The starting design was a 120-residue nanobody that sat against a helix, a loop and a strand of its target, a heavy-metal-associated domain-containing protein from Pseudomonadota. All structures and binding outcomes described here were predicted computationally, and none was measured.

Target sequence: MEQVTIKVGGMSCQGCVKGVTAALGAVAGVTTVSVDLGAGEARVDFDPTQVTPAALNQAVEDAGFEAG

Starting nanobody: QGQLVESGGGLVQPGGSLRLSCADAGDISTLILMAWYRQAPGKERELVARIDVDGGTNYADFVKGRFTISRDNAKSTLYLQMNSLKPEDTAMYYCARFSFIGDNEARKYWGQGTRVTVSA

Residues are numbered sequentially along each chain, not by an antibody scheme. The binder's CDR3 ran beside the target strand, where Asn104, Ala106 and Lys108 formed backbone hydrogen bonds with target Val35, Val33 and Thr31, respectively. Lys108 also bonded to the target backbone at Gly25, Val27 and Val30, where the helix gave way to the loop. Binder Ile32, Leu33, Tyr37, Arg50, Phe98 and Phe100 lined the helix.

## Trial 1

The predicted effect of Val53Ser + Phe98Met on binding was favorable. Binder Val53 in CDR2 had lacked a steady partner, whereas the polar serine hydrogen-bonded to target Lys18. The flexible methionine kept phenylalanine's contacts with target Gly25 and Val33 but gave up Thr21, which binder Ile32 picked up. Either substitution could have supplied the gain, and the variant became the incumbent, the best design so far and the basis for subsequent trials.

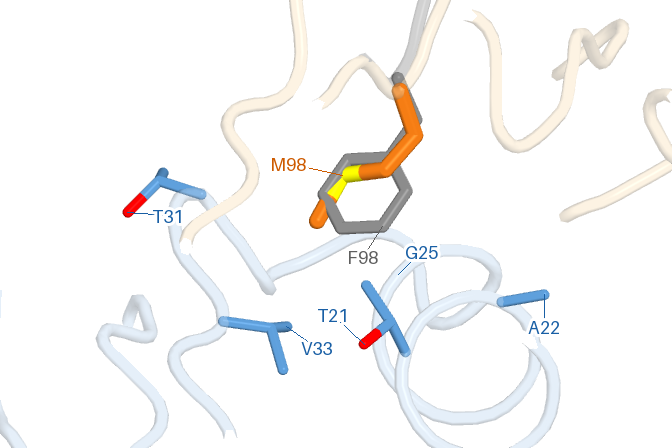
Phe98Met near target Thr21, Gly25 and Val33, with the old side chain gray, the new one orange and target residues blue. Each close-up shows one of several predicted models, with close polar atoms joined by dashes; only those that persist from model to model count as bonds in the text.

## Trial 2

Against the incumbent, the Leu31Asp + Glu105Arg variant roughly tied on predicted affinity. Binder Leu31 in CDR1 had only grazed target Lys18, and aspartate found no lasting contact. Arginine in CDR3 lay against target Ser34, where glutamate had met both Thr32 and Ser34. Neither new charge gained a partner, and neither substitution was kept.

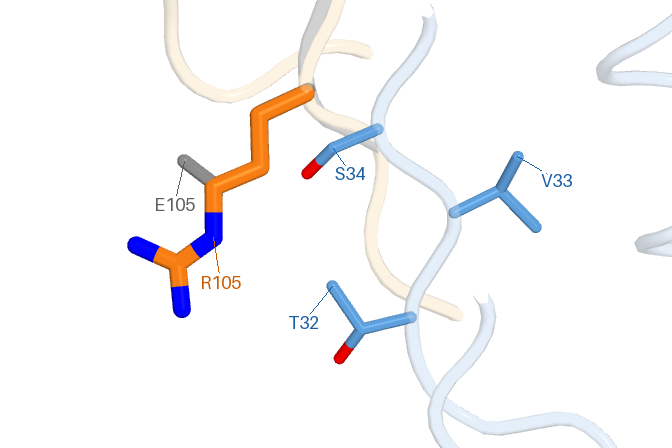
Glu105Arg beside target Thr32, Val33 and Ser34.

## Trial 3

Ile32Trp + Leu33Phe was likely a setback for modelled binding. In CDR1, tryptophan traded target Ala22 for Lys18 while keeping Thr21, and phenylalanine traded target Ala26 for Gly25 while keeping Ala22. Binder Phe100 lost target Lys18, and binder Lys108 lost some contacts too. Two adjacent aromatic rings may have crowded the helix face. The incumbent stood.

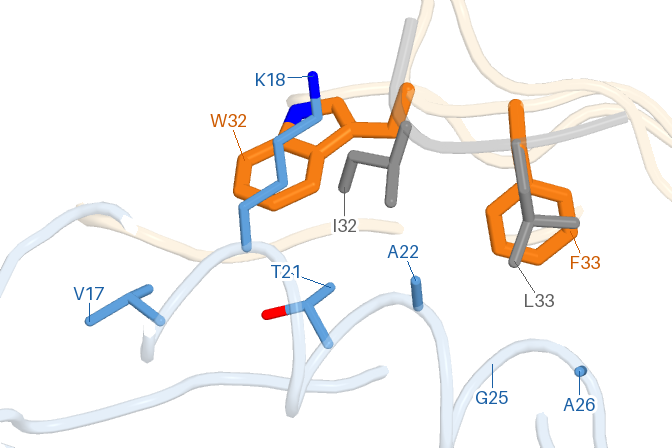
Ile32Trp + Leu33Phe along target Lys18, Thr21, Ala22, Gly25 and Ala26.

## Trial 4

The computed change in binding for Ile32His + Arg50Gly was a large decrease. Isoleucine had covered target Thr21 and Ala22, while the CDR2 arginine had bonded to the Ala22 backbone and rested on Ala26. Neither replacement held a steady contact. The nanobody shifted, breaking the hydrogen bonds from binder Tyr37 and Ser53 to the helix. Removing two supports at once probably loosened this side of the interface, and the pair was dropped.

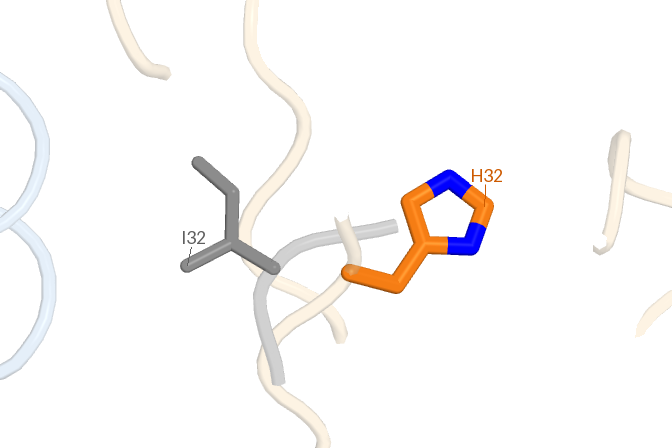
Ile32His, with the old binder laid onto the new pose and no target residue near enough to draw.

## Trial 5

Arg50Gly + Phe100Trp had a favorable effect on predicted binding. Glycine again surrendered arginine's contacts with target Ala22 and Ala26. In CDR3, however, tryptophan spanned target Lys18 and Thr21, where phenylalanine had reached only Lys18. The broader ring plausibly suited the lysine's hydrocarbon stem and the threonine's methyl group, although its contribution was not isolated. Both substitutions entered the incumbent, showing that binder Arg50 was dispensable in this setting.

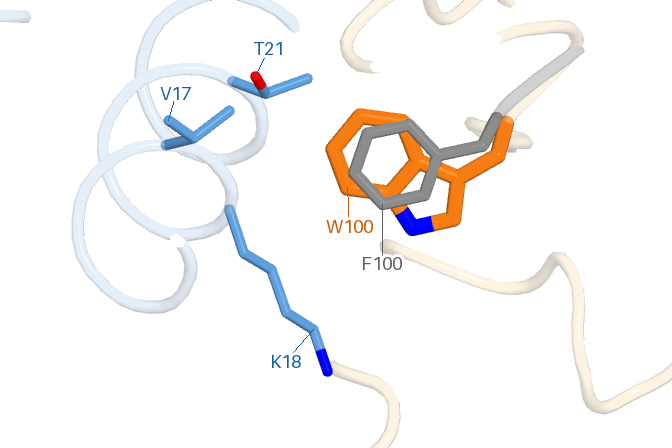
Phe100Trp beside target Val17, Lys18 and Thr21.

## Trial 6

The Asp54Tyr + Glu105Leu variant was about level with the incumbent on computed affinity. In CDR2, tyrosine leaned on target Lys18, which aspartate had scarcely reached. Leucine met target Ser34 just as glutamate had, suggesting that this contact needed no negative charge. The added packing brought no evident benefit, and the incumbent was retained.

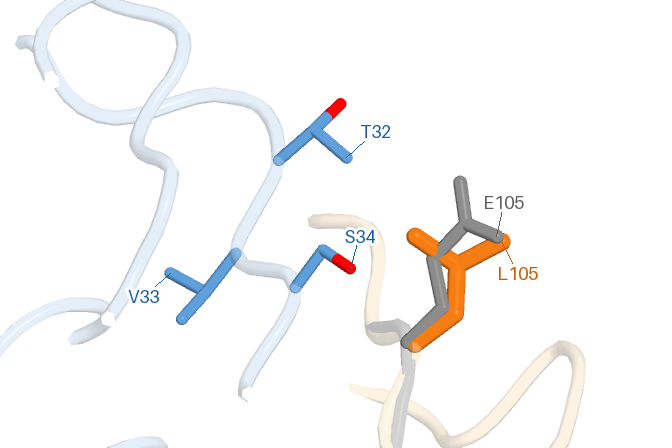
Glu105Leu next to target Thr32, Val33 and Ser34.

## Trial 7

Leu33Phe + Lys108His was predicted to be a major setback. Phenylalanine added target Gly25 to leucine's contact with Ala26. Histidine preserved the bonds to the target backbone at Val30 and Thr31 but lost those at Gly25 and Val27, and binder Tyr37 lost its bond to target Ala26. A short, mostly neutral ring probably could not replace lysine's ammonium group among the carbonyl oxygens at the helix end. The variant was set aside.

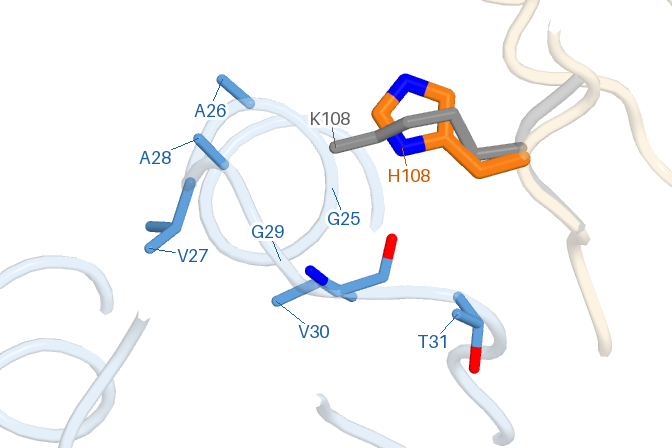
Lys108His by the target segment from Gly25 to Thr31.

## Trial 8

For Asp54Tyr + Glu105Asp, modelled binding showed essentially no change. Tyrosine again turned a glancing contact with target Lys18 into packing. Aspartate hydrogen-bonded to target Ser34, against which glutamate had simply rested, and binder Arg107 gained contact with target Thr32. The new bond may only have repaid the cost of displacing water. Neither substitution was carried forward.

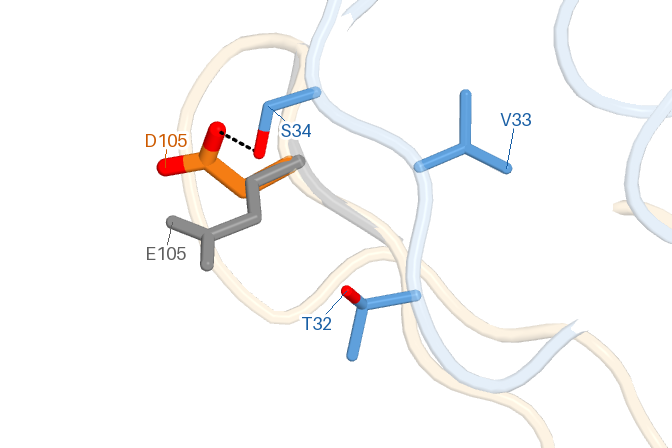
Glu105Asp alongside target Thr32, Val33 and Ser34.

## Trial 9

The effect of Asn104Gly + Lys108Arg on predicted binding was strongly detrimental. The variant could not be placed reliably, so its contacts were unknown. Binder Asn104 had bonded to target Gln14 and Val35 and touched Val17, while binder Lys108 had held the loop. Glycine's flexibility and arginine's wider head may have loosened both ends of the strand pairing. The incumbent remained.

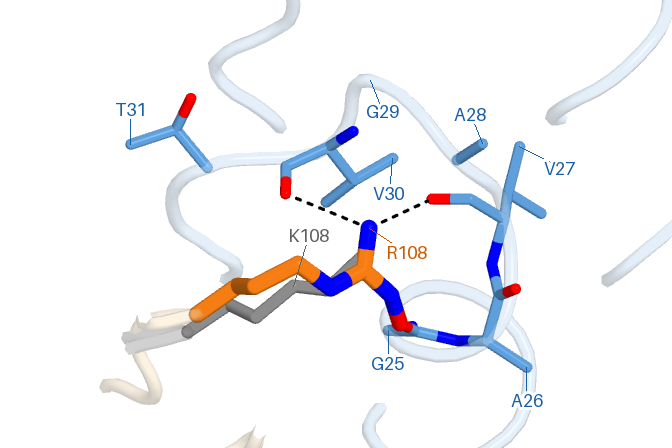
Lys108Arg with target residues Gly25 through Thr31.

## Trial 10

Against the incumbent, Ala106Leu + Arg107His lost heavily on expected affinity. No dependable binding geometry emerged. Binder Arg107 had only brushed target Thr31 and Thr32, whereas binder Ala106 had paired with the backbone of target Val33. Too little room for leucine was a plausible cause, though histidine could not be excluded. Both were discarded.

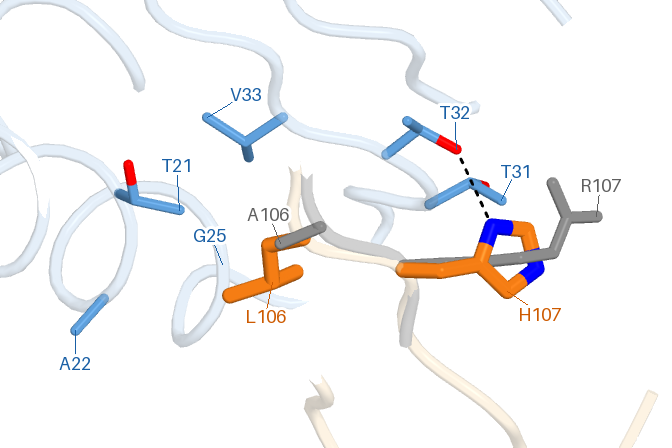
Ala106Leu + Arg107His with target Thr21, Thr31, Thr32 and Val33.

## Trial 11

Leu33Phe + Glu105Arg was likely an improvement in modelled binding. Leucine had touched only target Ala26, but phenylalanine covered Ala22, Gly25 and Ala26, small residues that offered a ring a fairly flat surface. Arginine added target Thr32 to glutamate's contact with Ser34, and binder framework residue Arg45 reached target Ala28. Each substitution had appeared earlier without a gain, so their value apparently depended on the accompanying residues. This variant became the incumbent.

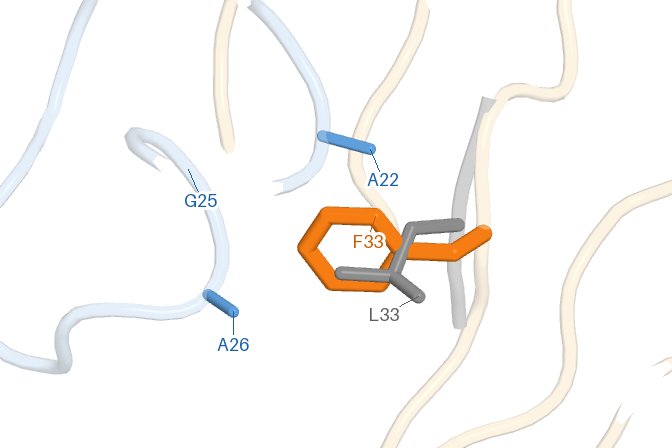
Leu33Phe facing target Ala22, Gly25 and Ala26.

## Trial 12

The predicted change in binding for Ile32Asn + Phe33Thr was negligible. Threonine kept only target Ala22 from the ring's footprint. Asparagine retained isoleucine's contact with Ala22 and replaced its packing against target Lys18 with a bond to that residue's backbone, while binder Asp54 formed a salt bridge with the same lysine. Polar gains seemed to offset the lost packing, and the incumbent stayed.

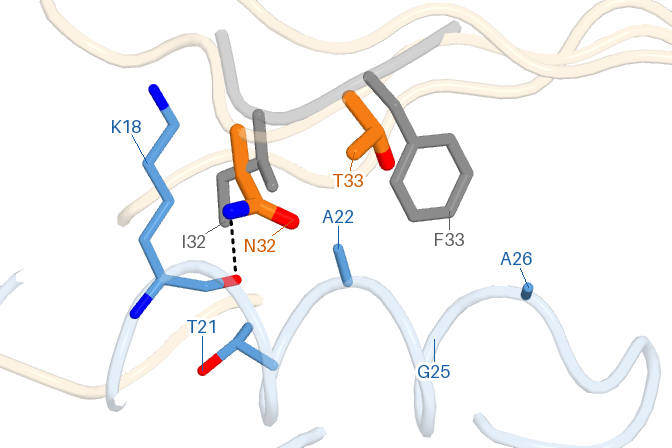
Ile32Asn + Phe33Thr near target Lys18, Ala22, Gly25 and Ala26.

## Trial 13

Trp100Gln + Lys108Trp had a severely detrimental effect on computed binding. The complex was too uncertain for new contacts to be assigned. Glutamine removed the ring that had covered target Lys18 and Thr21, and tryptophan put uncharged bulk where lysine had bonded to the backbone of target Gly25, Val27, Ala28 and Val30. Either could have been costly, and neither was kept.

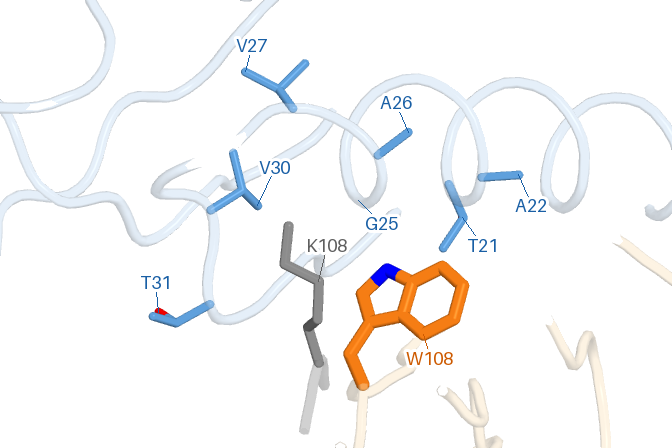
Lys108Trp with target Gly25, Val27, Val30 and Thr31.

## Trial 14

The Trp100Phe + Lys108Pro variant fell far behind the incumbent on predicted affinity. Again, no trustworthy placement was found. Phenylalanine at binder position 100 had been accommodated against target Lys18 in earlier designs, so suspicion fell mainly on proline, which had neither an ammonium group for the target loop nor a backbone NH for strand pairing. The incumbent was unchanged.

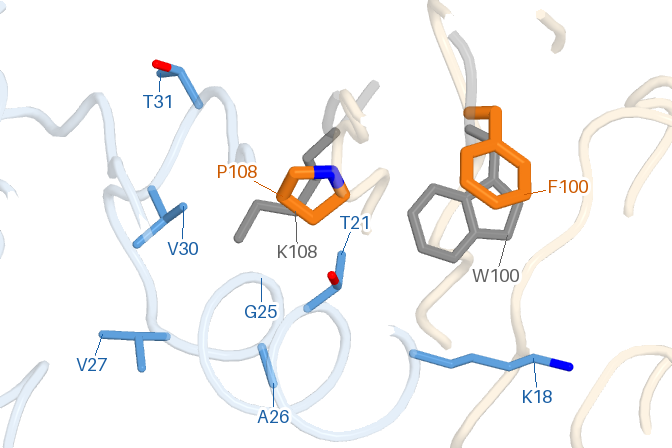
Trp100Phe + Lys108Pro with target Lys18, Thr21, Gly25, Val30 and Thr31.

## Trial 15

Met98Leu + Lys108Pro was expected to be a large setback for binding. Leucine kept methionine's contact with target Gly25 but exchanged Val33 for Thr21. Proline merely rested against target Thr31, and all of lysine's hydrogen bonds were gone. That loss seemed the likelier cause, in keeping with the other replacements of binder Lys108. The pair was not adopted.

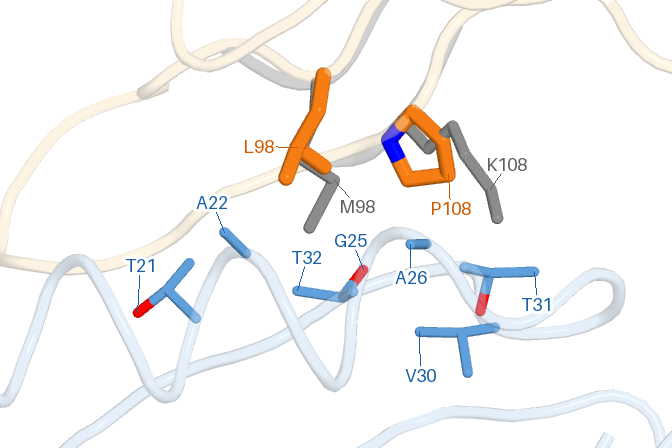
Met98Leu + Lys108Pro near target Thr21, Gly25, Val30 and Thr31.

## Trial 16

For Arg105Gln + Ala106Thr, computed binding decreased sharply. Glutamine only skimmed the strand where arginine had lain across target Thr32 and Ser34. Threonine kept alanine's backbone pairing with target Val33, added another bond to it and touched Thr21. However, binder Trp100 lost target Thr21, and binder Asn104 lost target Val17, suggesting that the branched side chain displaced its neighbors. The incumbent held.

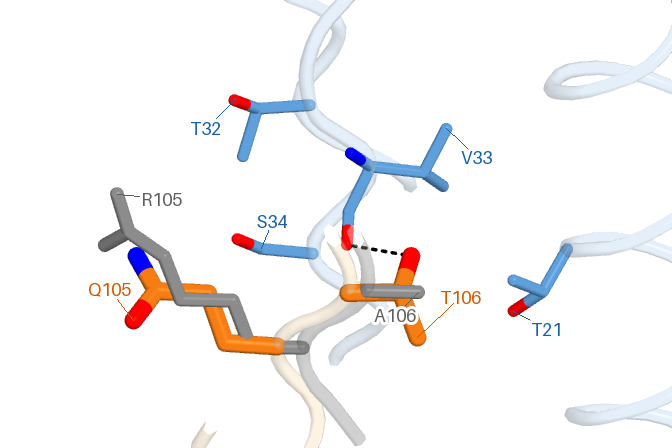
Arg105Gln + Ala106Thr beside target Thr21, Thr32, Val33 and Ser34.

## The resulting design

The best design overall was the variant from trial 11, which carried Leu33Phe + Arg50Gly + Val53Ser + Phe98Met + Phe100Trp + Glu105Arg. It was predicted to bind far better than the start, with a confidently modelled interface.

Final nanobody: QGQLVESGGGLVQPGGSLRLSCADAGDISTLIFMAWYRQAPGKERELVAGIDSDGGTNYADFVKGRFTISRDNAKSTLYLQMNSLKPEDTAMYYCARMSWIGDNRARKYWGQGTRVTVSA

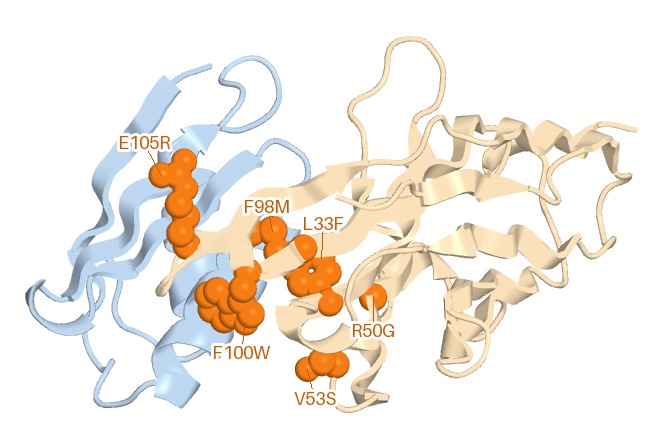
The whole final complex, with the target pale blue, the binder pale orange and side chains that differ from the start as orange spheres.

## What the target favored

The predictions favored a CDR3 paired with the target strand through Asn104, a small Ala106 and Lys108, whose long, charged side chain suited the backbone at the helix end. Every variant that replaced one of these fared far worse, although each also carried a second substitution.

Along the helix, the preferred binder combined a broad Trp100 over target Lys18 and Thr21, a flexible Met98 against target Gly25 and Val33, and a small, polar Ser53 bonded to target Lys18. Framework Tyr37 bonded to the backbone of target Ala26. Binder Ile32 and Phe33 supplied hydrophobic cover, though an asparagine and threonine pair did about as well. Binder position 105 tolerated several chemistries, with arginine in the best design.

The predictions argued against replacing binder Lys108, enlarging Ala106, placing large aromatic rings at both positions 32 and 33, or removing the helix contacts of positions 32 and 50 together.